# A minibinder against ribosomal RNA methyltransferase H

An arginine on a strand of the target offered a binder two things at once: a backbone to pair with and a positive charge beside it. The target was ribosomal RNA small subunit methyltransferase H from Desulfosudis oleivorans, and the binder was a 65-residue miniprotein. All structures and outcomes here were predicted computationally, and none was tested by experiment.

Target sequence: MSFRHTSVMPDQAVALLNCEKGKIVADCTLGGGGHAVRIAEQILPEGLLIGIDKDPAALAHAKQALSVFGERVLYVRGNFADFSEILSSLDIPAVDGVLLDLGLSFYQIDGSGRGFSFRKDEPLDMRMDPDQSLTAADLVNQSAEADLVRIFREFGEERYASRIARRIVEARRSAPVTTSGQLARIVTDAYPAKERHTAKIDPATRVFMALRIAVNTELENLERFLDTVIDRIKPGGRICVLSFHSLEDRMVKRRMKLWEKACVCPPGLPVCSCSKQRECRIVTRKALVPTAEEVQANPMARSVRLRAAEKV

Starting binder: MRFRRLRRLLRLARRLRRSNRRRRVRNVRLRFRRDGDDYVFTLDWEVRDRNGNLSSRRIEIIAPR

Backbone model:
Amino acid sequence: MSFRHTSVMPDQAVALLNCEKGKIVADCTLGGGGHAVRIAEQILPEGLLIGIDKDPAALAHAKQALSVFGERVLYVRGNFADFSEILSSLDIPAVDGVLLDLGLSFYQIDGSGRGFSFRKDEPLDMRMDPDQSLTAADLVNQSAEADLVRIFREFGEERYASRIARRIVEARRSAPVTTSGQLARIVTDAYPAKERHTAKIDPATRVFMALRIAVNTELENLERFLDTVIDRIKPGGRICVLSFHSLEDRMVKRRMKLWEKACVCPPGLPVCSCSKQRECRIVTRKALVPTAEEVQANPMARSVRLRAAEKV
Amino acid sequence: MRFRRLRRLLRLARRLRRSNRRRRVRNVRLRFRRDGDDYVFTLDWEVRDRNGNLSSRRIEIIAPR
């Protein structure tokens, strides 16, 4: 098992956090600690780094990588959607910076054995938190065909969702679909033969993303995080989010626009009658994207969007 | 075991049990264990949505001995 620290856009993400000696920064998706080490170098020892991850393997690796910083790094196993409760458990009312990186760690993709990728033939698991009961195999083997179609359309934007769901249901009648390689073959075979070679992405990519989102309730967690995080950021503080697909990016973009608005009254009213207050200034007018060199070195980065806002 | 961290978790557990905003918060439990060179403080609770569906939440604070 090999654990590698491959953070996407690490310089840009850390720069947008405005790290300074003495600041308190939360890395809400600690992973292997790649961003966290860079943040720690800028804010510690005077500041405080809060590292959050629901995967205990990621926390174990990050603890080794960050051990030189001692007790100025706080480690929390938890869901970033519970950010407000996590800060309360640490008796920290607000922070100067929040980083949320919605990507899978390289370990989860390549080293976890949990079937996040179809590059290796692994058990269909896809749990980010291994203590969770629901796995990708459970979804694939136990969901009704209509529910599989919905998952693949809504979370994967998969145009062949019905064909794929039907073939999965047919295959599981003979024996359960239990491995990532088995699923990837079913998905690829559901594509029309003429389209298998012209697809811009591997046929299985959207289905695997959809199952991951469903298993981990990723979009619900992001919505809960966005609902509460802004109240936990100090004036002048920064929130920085790395999104890895359009569904995530759309949610972040829309929420940052809402935070920036001073008014939500219907257009044309002569006097504002709502109670909305401007909560943020958007720092990234357009989302930042990885360089071509970064995408070539890490194809997973292709869809990454980096957005930041500053609390007013 | 760091007593400051235990006190902080006890305060959060009390808040979860008493919060009017958390009328649907149930089964708040605080646990502690040793795990190698660390103390691990675990706070569990359940949240019920308007449809009666339960979801379990957990926070673990990992502190060096």

That arginine was Arg77. In the starting model, the binder's third strand ran alongside it, with Glu60 and Ile62 making backbone hydrogen bonds to the target's Arg77 and Tyr75. The binder's first helix lay against the target's Ser88, Ser89 and Asp91. Each mutant was built on the best design so far, the incumbent, and compared with it.

## The strand pairing and its flanking charges

The first mutant had lysine in place of Arg22 and histidine in place of Arg58, and its computed binding matched the incumbent's. Position 22, in the binder's helix, made no lasting contact with either side chain. On the third strand, Arg58 had formed a salt bridge with the target's Asp131, whereas histidine only brushed Arg77, Gly78 and Asn79. That bridge seemed dispensable, and the starting design stayed.

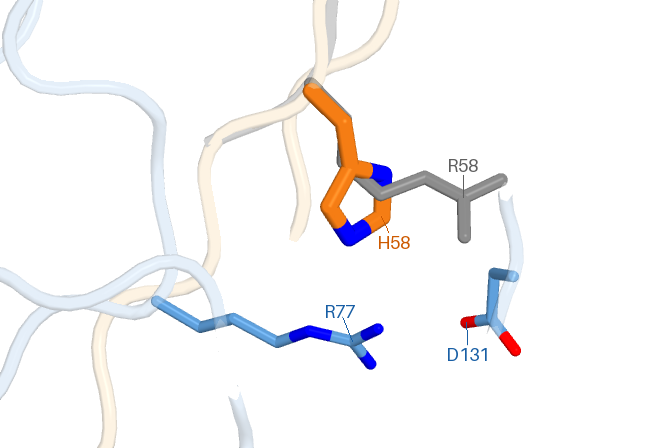
Histidine in place of Arg58 near the target's Arg77 and Asp131, with the old side chain gray, the new one orange and target residues blue. Dashes in these pictures mark polar contacts in a single prediction; some don't hold up in repeat predictions, and the text doesn't count them.

Alanine in place of Arg2, with aspartate in place of Glu60, left the predicted interaction unchanged. Neither loop residue at position 2 engaged the target. The shorter aspartate lost the salt bridge to the target's Arg77 but kept the backbone hydrogen bond and packing, which may have mattered more. The binder's Arg58 also came close to the like charge of Arg77.

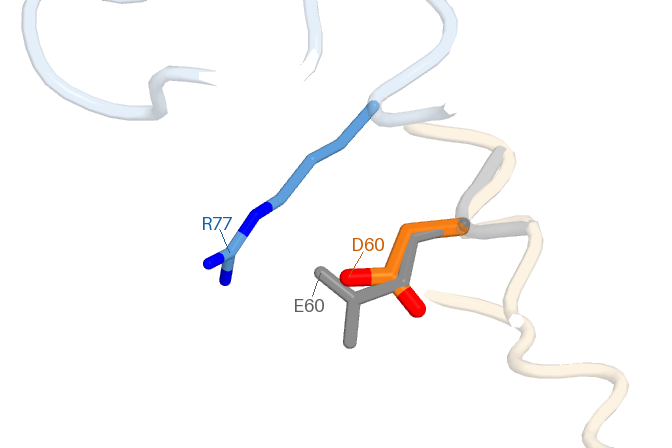
Aspartate in place of Glu60, with the target's Arg77.

With serine in place of Arg58 and methionine in place of Glu60, the binder was expected to bind less tightly. Methionine preserved the backbone bond and packing at the target's Arg77, but both positions lost their salt bridges, and the binder's Arg8 gained one to Asp91. Each loss had been tolerated separately, so perhaps losing both was too much, or Arg77 preferred an acidic neighbor even without a direct bridge.

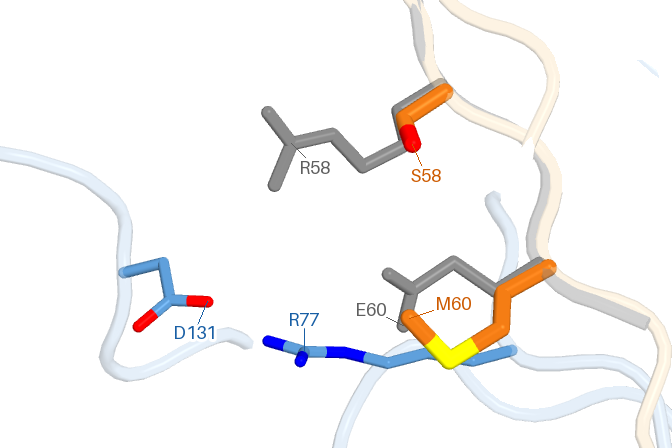
Methionine in place of Glu60 and serine in place of Arg58, with the target's Arg77 and Asp131.

Glutamine in place of Asp38 and asparagine in place of Arg57 gave a binder likely to be far looser than the incumbent. Asp38, on the second strand, had paired with the target's Lys63. Arg57, on the third, had paired with Asp82 while packing against Arg224 despite their shared charge. With both neutralized, no reliable binding arrangement emerged. One or both bridges may have anchored the sheet, but the mutations could not be separated.

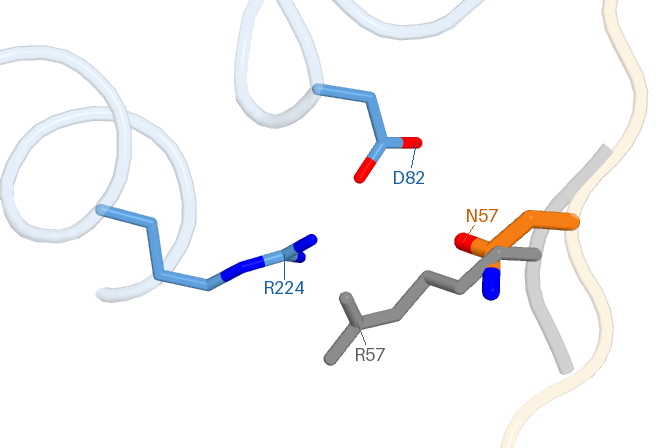
Asparagine in place of Arg57, with the target's Asp82 and Arg224.

As for tryptophan in place of Arg2 and aspartate in place of Glu60, that mutant was modelled to bind much like the incumbent. Even a large ring found no stable partner from position 2. Aspartate again held the backbone and packing of the target's Arg77 without the salt bridge, with the binder's Arg58 nearby. The starting design remained in place.

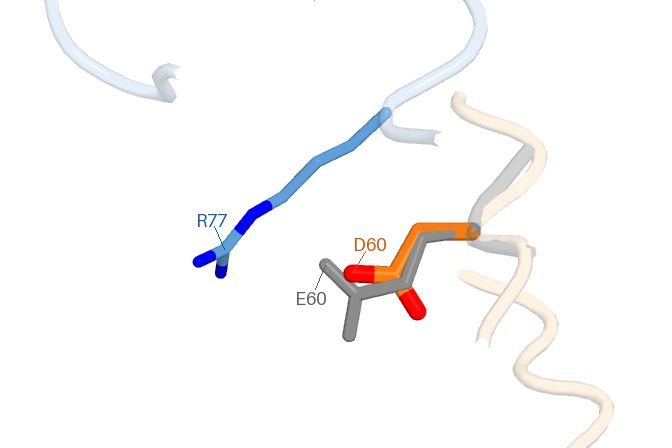
Aspartate in place of Glu60, beside the target's Arg77.

With glutamate in place of Arg22 and phenylalanine in place of Ile61, the binder likely ranked far below the incumbent. Position 22 still lay off the interface. Phenylalanine packed on the target's Val76 and Leu90, as isoleucine had, while the binder's Arg11 lost its bridge to Asp91. Those contacts hardly explained so large a drop. The ring may have been too bulky there, although the charge reversal at 22 could also have contributed.

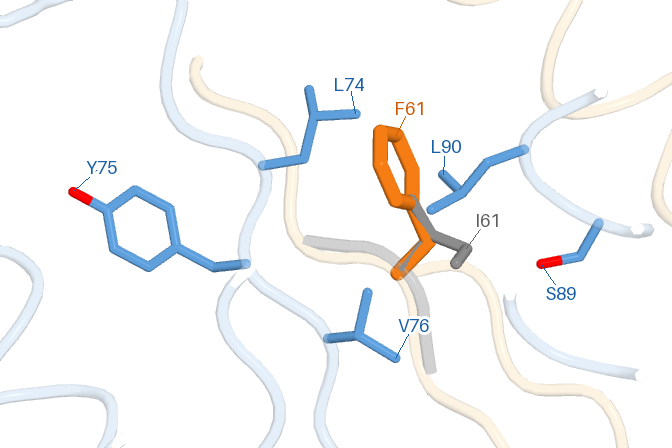
Phenylalanine in place of Ile61, among the target's Leu74, Tyr75, Val76, Ser89 and Leu90.

## The helix and sheet around the target's Ser89 and Leu90

Tyrosine in place of Arg5 and phenylalanine in place of Leu12 were computed to improve binding. Both sat in the binder's helix. Arg5 had only grazed the target's Leu74, whereas tyrosine packed on Leu74 and Leu90, a hydrophobic surface better suited to a ring than to a charge. Phenylalanine kept the packing on Ser88 and Ser89 and extended it to Glu85. Either could have supplied the gain, and the pair became the new incumbent.

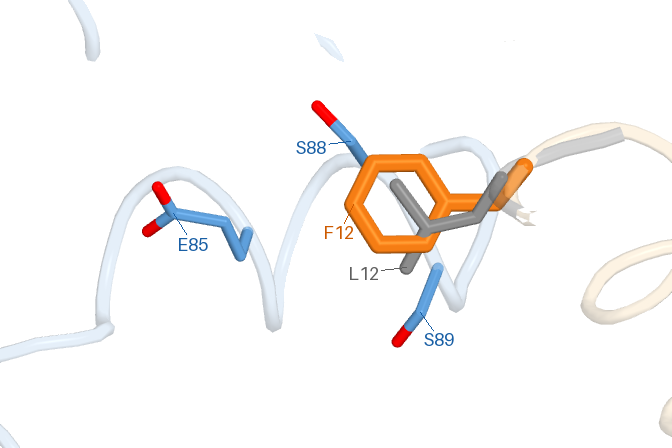
Phenylalanine in place of Leu12, with the target's Glu85, Ser88 and Ser89.

Tyrosine in place of Trp45, with leucine in place of Val47, weakened the predicted interaction. On the binder's second strand, tryptophan had rested against the target's Glu85, which the smaller tyrosine scarcely reached. Position 47 made no regular contact before or after. The binder's Met1 gained packing on Glu71 and its Arg23 a bridge to Glu85, yet the mutant was set aside. Reduced cover of Glu85 was a possible cause, though an unproven one.

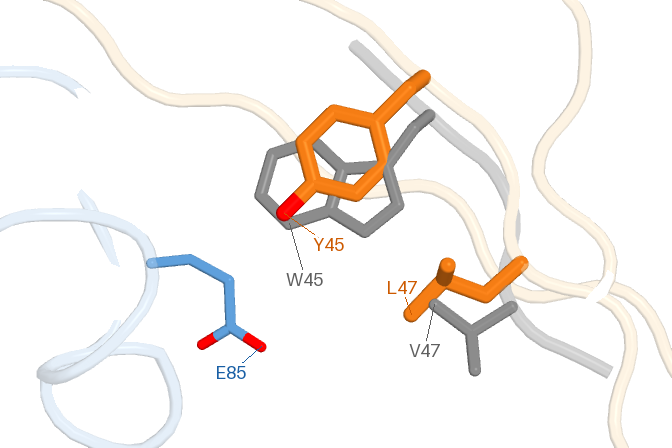
Tyrosine in place of Trp45 and leucine in place of Val47, with the target's Glu85.

With histidine in place of Arg58 and leucine in place of Ile61, the binder was expected to bind more tightly. Arg58 was by now only skimming the target, as did histidine, and leucine packed on Leu90 just as isoleucine had. The shifts came elsewhere. The binder's Leu9 traded packing on Ser89 for a backbone hydrogen bond, Met1 hydrogen-bonded to Glu71, and Asp38 packed on Lys63, while Phe12 and Ile59 left Glu85. Histidine had been neutral earlier, hinting that leucine helped the binder settle differently. Both mutations were carried forward.

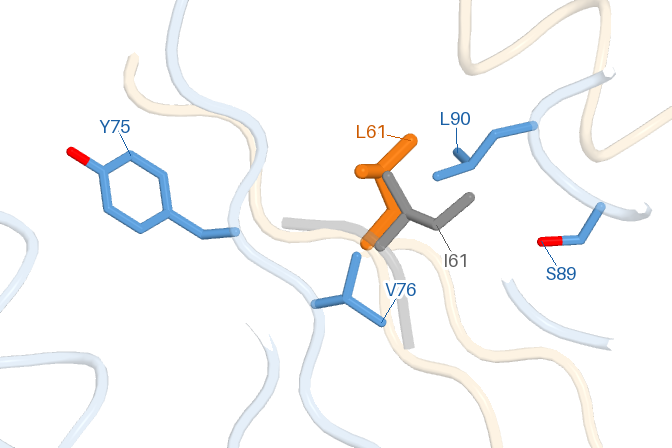
Leucine in place of Ile61, with the target's Tyr75, Val76, Ser89 and Leu90.

Glutamine in place of Arg11 and tyrosine in place of Phe12 gave a binder likely on par with the incumbent. Glutamine gave up the salt bridge to the target's Asp91. Tyrosine covered Ser88 and Ser89 as phenylalanine had, and the binder's Tyr5 picked up Ile92. The added hydroxyl appeared tolerable and the bridge expendable, but neither mutation was kept.

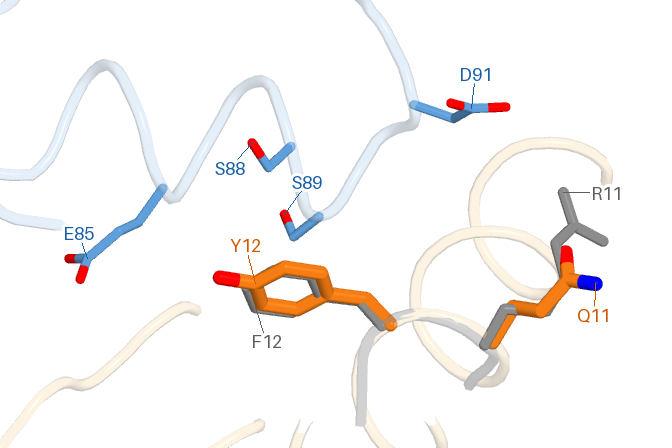
Tyrosine in place of Phe12 and glutamine in place of Arg11, with the target's Glu85, Ser88, Ser89 and Asp91.

For threonine in place of Phe12 and tyrosine in place of Leu61, the prediction was much looser binding. The packing of Phe12 on the target's serines and of Leu61 on Leu90 gave way to a complex too uncertain to interpret. Threonine removed a broad surface and is a poor helix former. This was also the second severe drop with a ring at 61, consistent with limited room there.

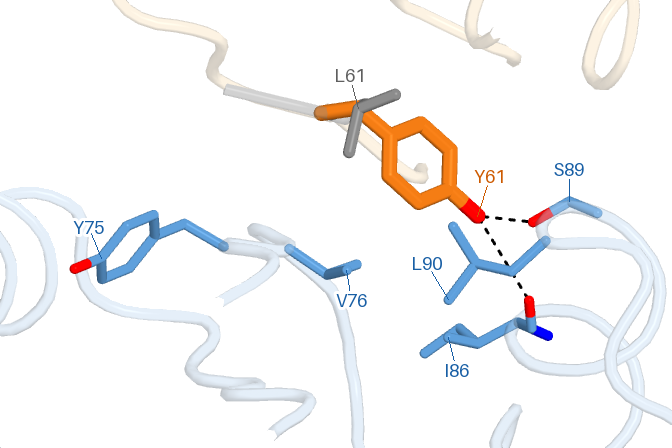
Tyrosine in place of Leu61, with the target's Tyr75, Val76, Ile86, Ser89 and Leu90.

With phenylalanine in place of Leu9 and glycine in place of Arg23, the binder likely ranked above the incumbent. Phenylalanine retained the backbone hydrogen bond to the target's Ser89 and added packing against it. Along the same helix, Tyr5 gained the target's Leu48 and Ile92, and Arg8 hydrogen-bonded to the backbone of Asp91. The ring plausibly seated the helix better, though glycine, in a loop without target contacts, might have helped indirectly. This mutant became the incumbent.

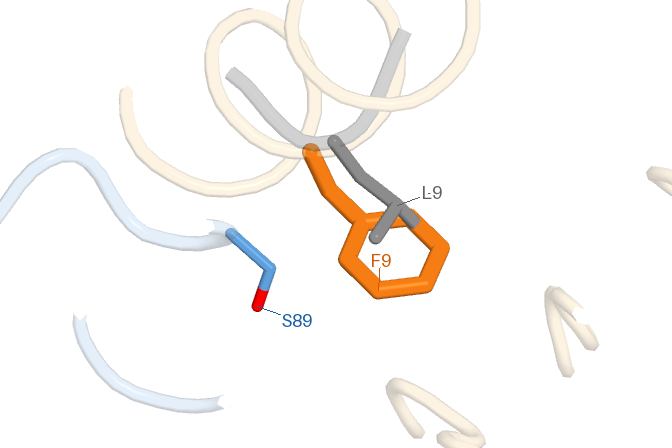
Phenylalanine in place of Leu9, with the target's Ser89.

## Along the sheet and the helix's outer turns

Leucine in place of Val47 and arginine in place of Asn53 made no difference to computed binding. Leucine just reached the target's Glu85, which valine had not, and position 53 on the third strand stayed clear of the target. A new bridge from the binder's Arg2 to Glu71 brought no evident advantage, so the incumbent stood.

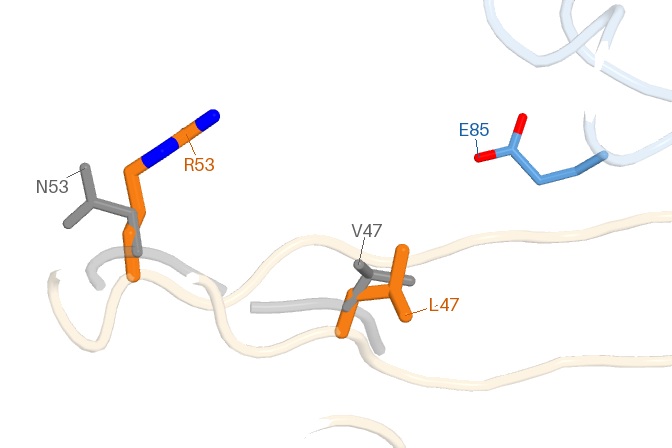
Leucine in place of Val47 and arginine in place of Asn53, with the target's Glu85.

Methionine in place of Glu60, with proline in place of Leu61, greatly weakened the predicted interaction, and the binder could no longer be placed with confidence. Glu60 had held the target's Arg77 by backbone and side chain, while Leu61 now only lightly touched Tyr75, Val76 and Leu90. Methionine had preserved the strand pairing before, which pointed toward proline. Lacking an amide hydrogen and restricting the backbone, it probably distorted the strand between its pairing residues, 60 and 62.

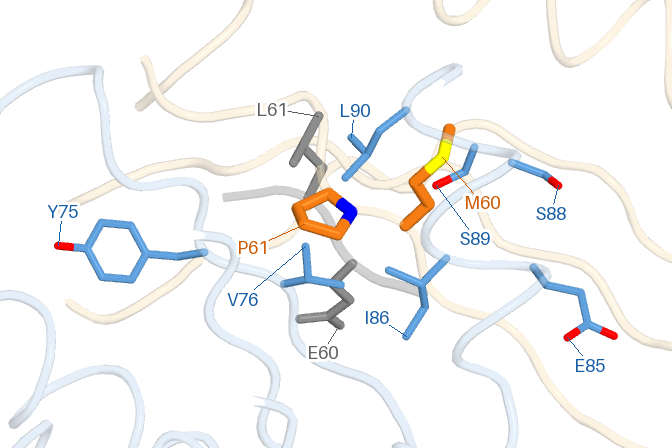
Methionine in place of Glu60 and proline in place of Leu61, laid onto the earlier design's pose, with the target's Tyr75, Val76, Glu85, Ile86, Ser88, Ser89 and Leu90.

With phenylalanine in place of Tyr5 and glutamate in place of Arg11, the binder was expected to bind just as tightly. Phenylalanine packed on the same target residues, Leu48, Leu74, Leu90 and Ile92, suggesting that the ring mattered more than the hydroxyl. Both the bridge from position 11 and Arg8's hydrogen bond to Asp91 disappeared at no apparent cost. The incumbent was retained.

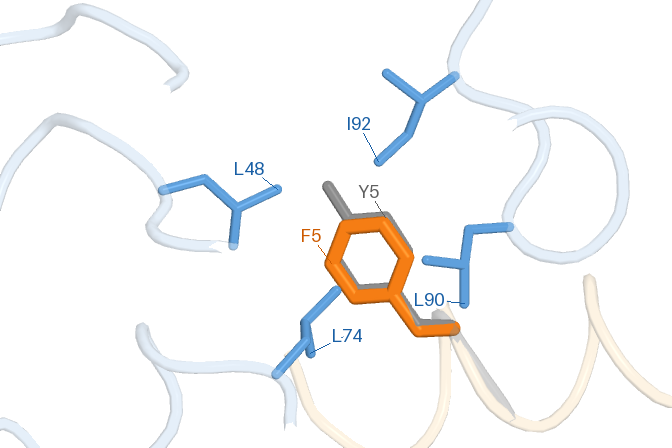
Phenylalanine in place of Tyr5, with the target's Leu48, Leu74, Leu90 and Ile92.

Alanine in place of Arg4 and tyrosine in place of Trp45 gave a binder likely level with the incumbent, and neither was adopted. Helix position 4 did not engage the target, and tyrosine again made only glancing contact with Glu85. Since Tyr45 and Leu47 had each now appeared in a neutral mutant, their earlier joint penalty may have depended on the combination or on the older background.

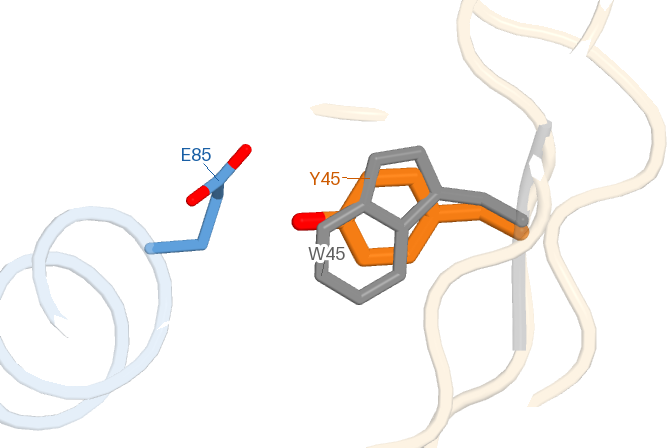
Tyrosine in place of Trp45, with the target's Glu85.

## The interface as a whole

The best design carried Tyr5, Phe9, Phe12, Gly23, His58 and Leu61. It was predicted to bind far better than the start, with a confidently modelled interface.

Final binder: MRFRYLRRFLRFARRLRRSNRRGRVRNVRLRFRRDGDDYVFTLDWEVRDRNGNLSSRHIELIAPR

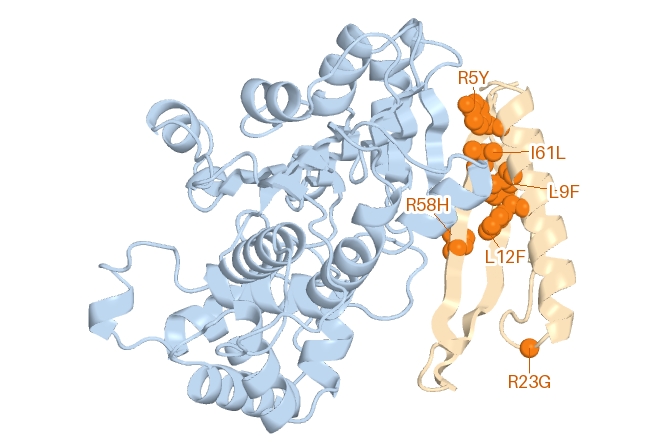
The final complex, with the target pale blue, the binder pale orange and side chains that differ from the start as orange spheres.

The predictions favored an aromatic face on the binder's helix. That meant tyrosine or phenylalanine at 5, over the target's Leu48, Leu74, Leu90 and Ile92, phenylalanine at 9 against Ser89, and either ring at 12 across Ser88 and Ser89. The binder's Arg11 bridge to Asp91 appeared optional.

They also favored an intact third strand, paired through positions 60 and 62 with the target's Arg77 and Tyr75, with Ile59 packed on Glu85 and Ile86. Position 60 fared best with an acid and 61 with an aliphatic side chain, preferably leucine. The binder's Asp38 and Arg57 were worth keeping opposite the target's Lys63 and Asp82. Since mutations came in pairs, individual blame stayed uncertain, but the changes to avoid were a ring or proline at 61, threonine at 12, methionine at 60, and neutralizing 38 and 57 together.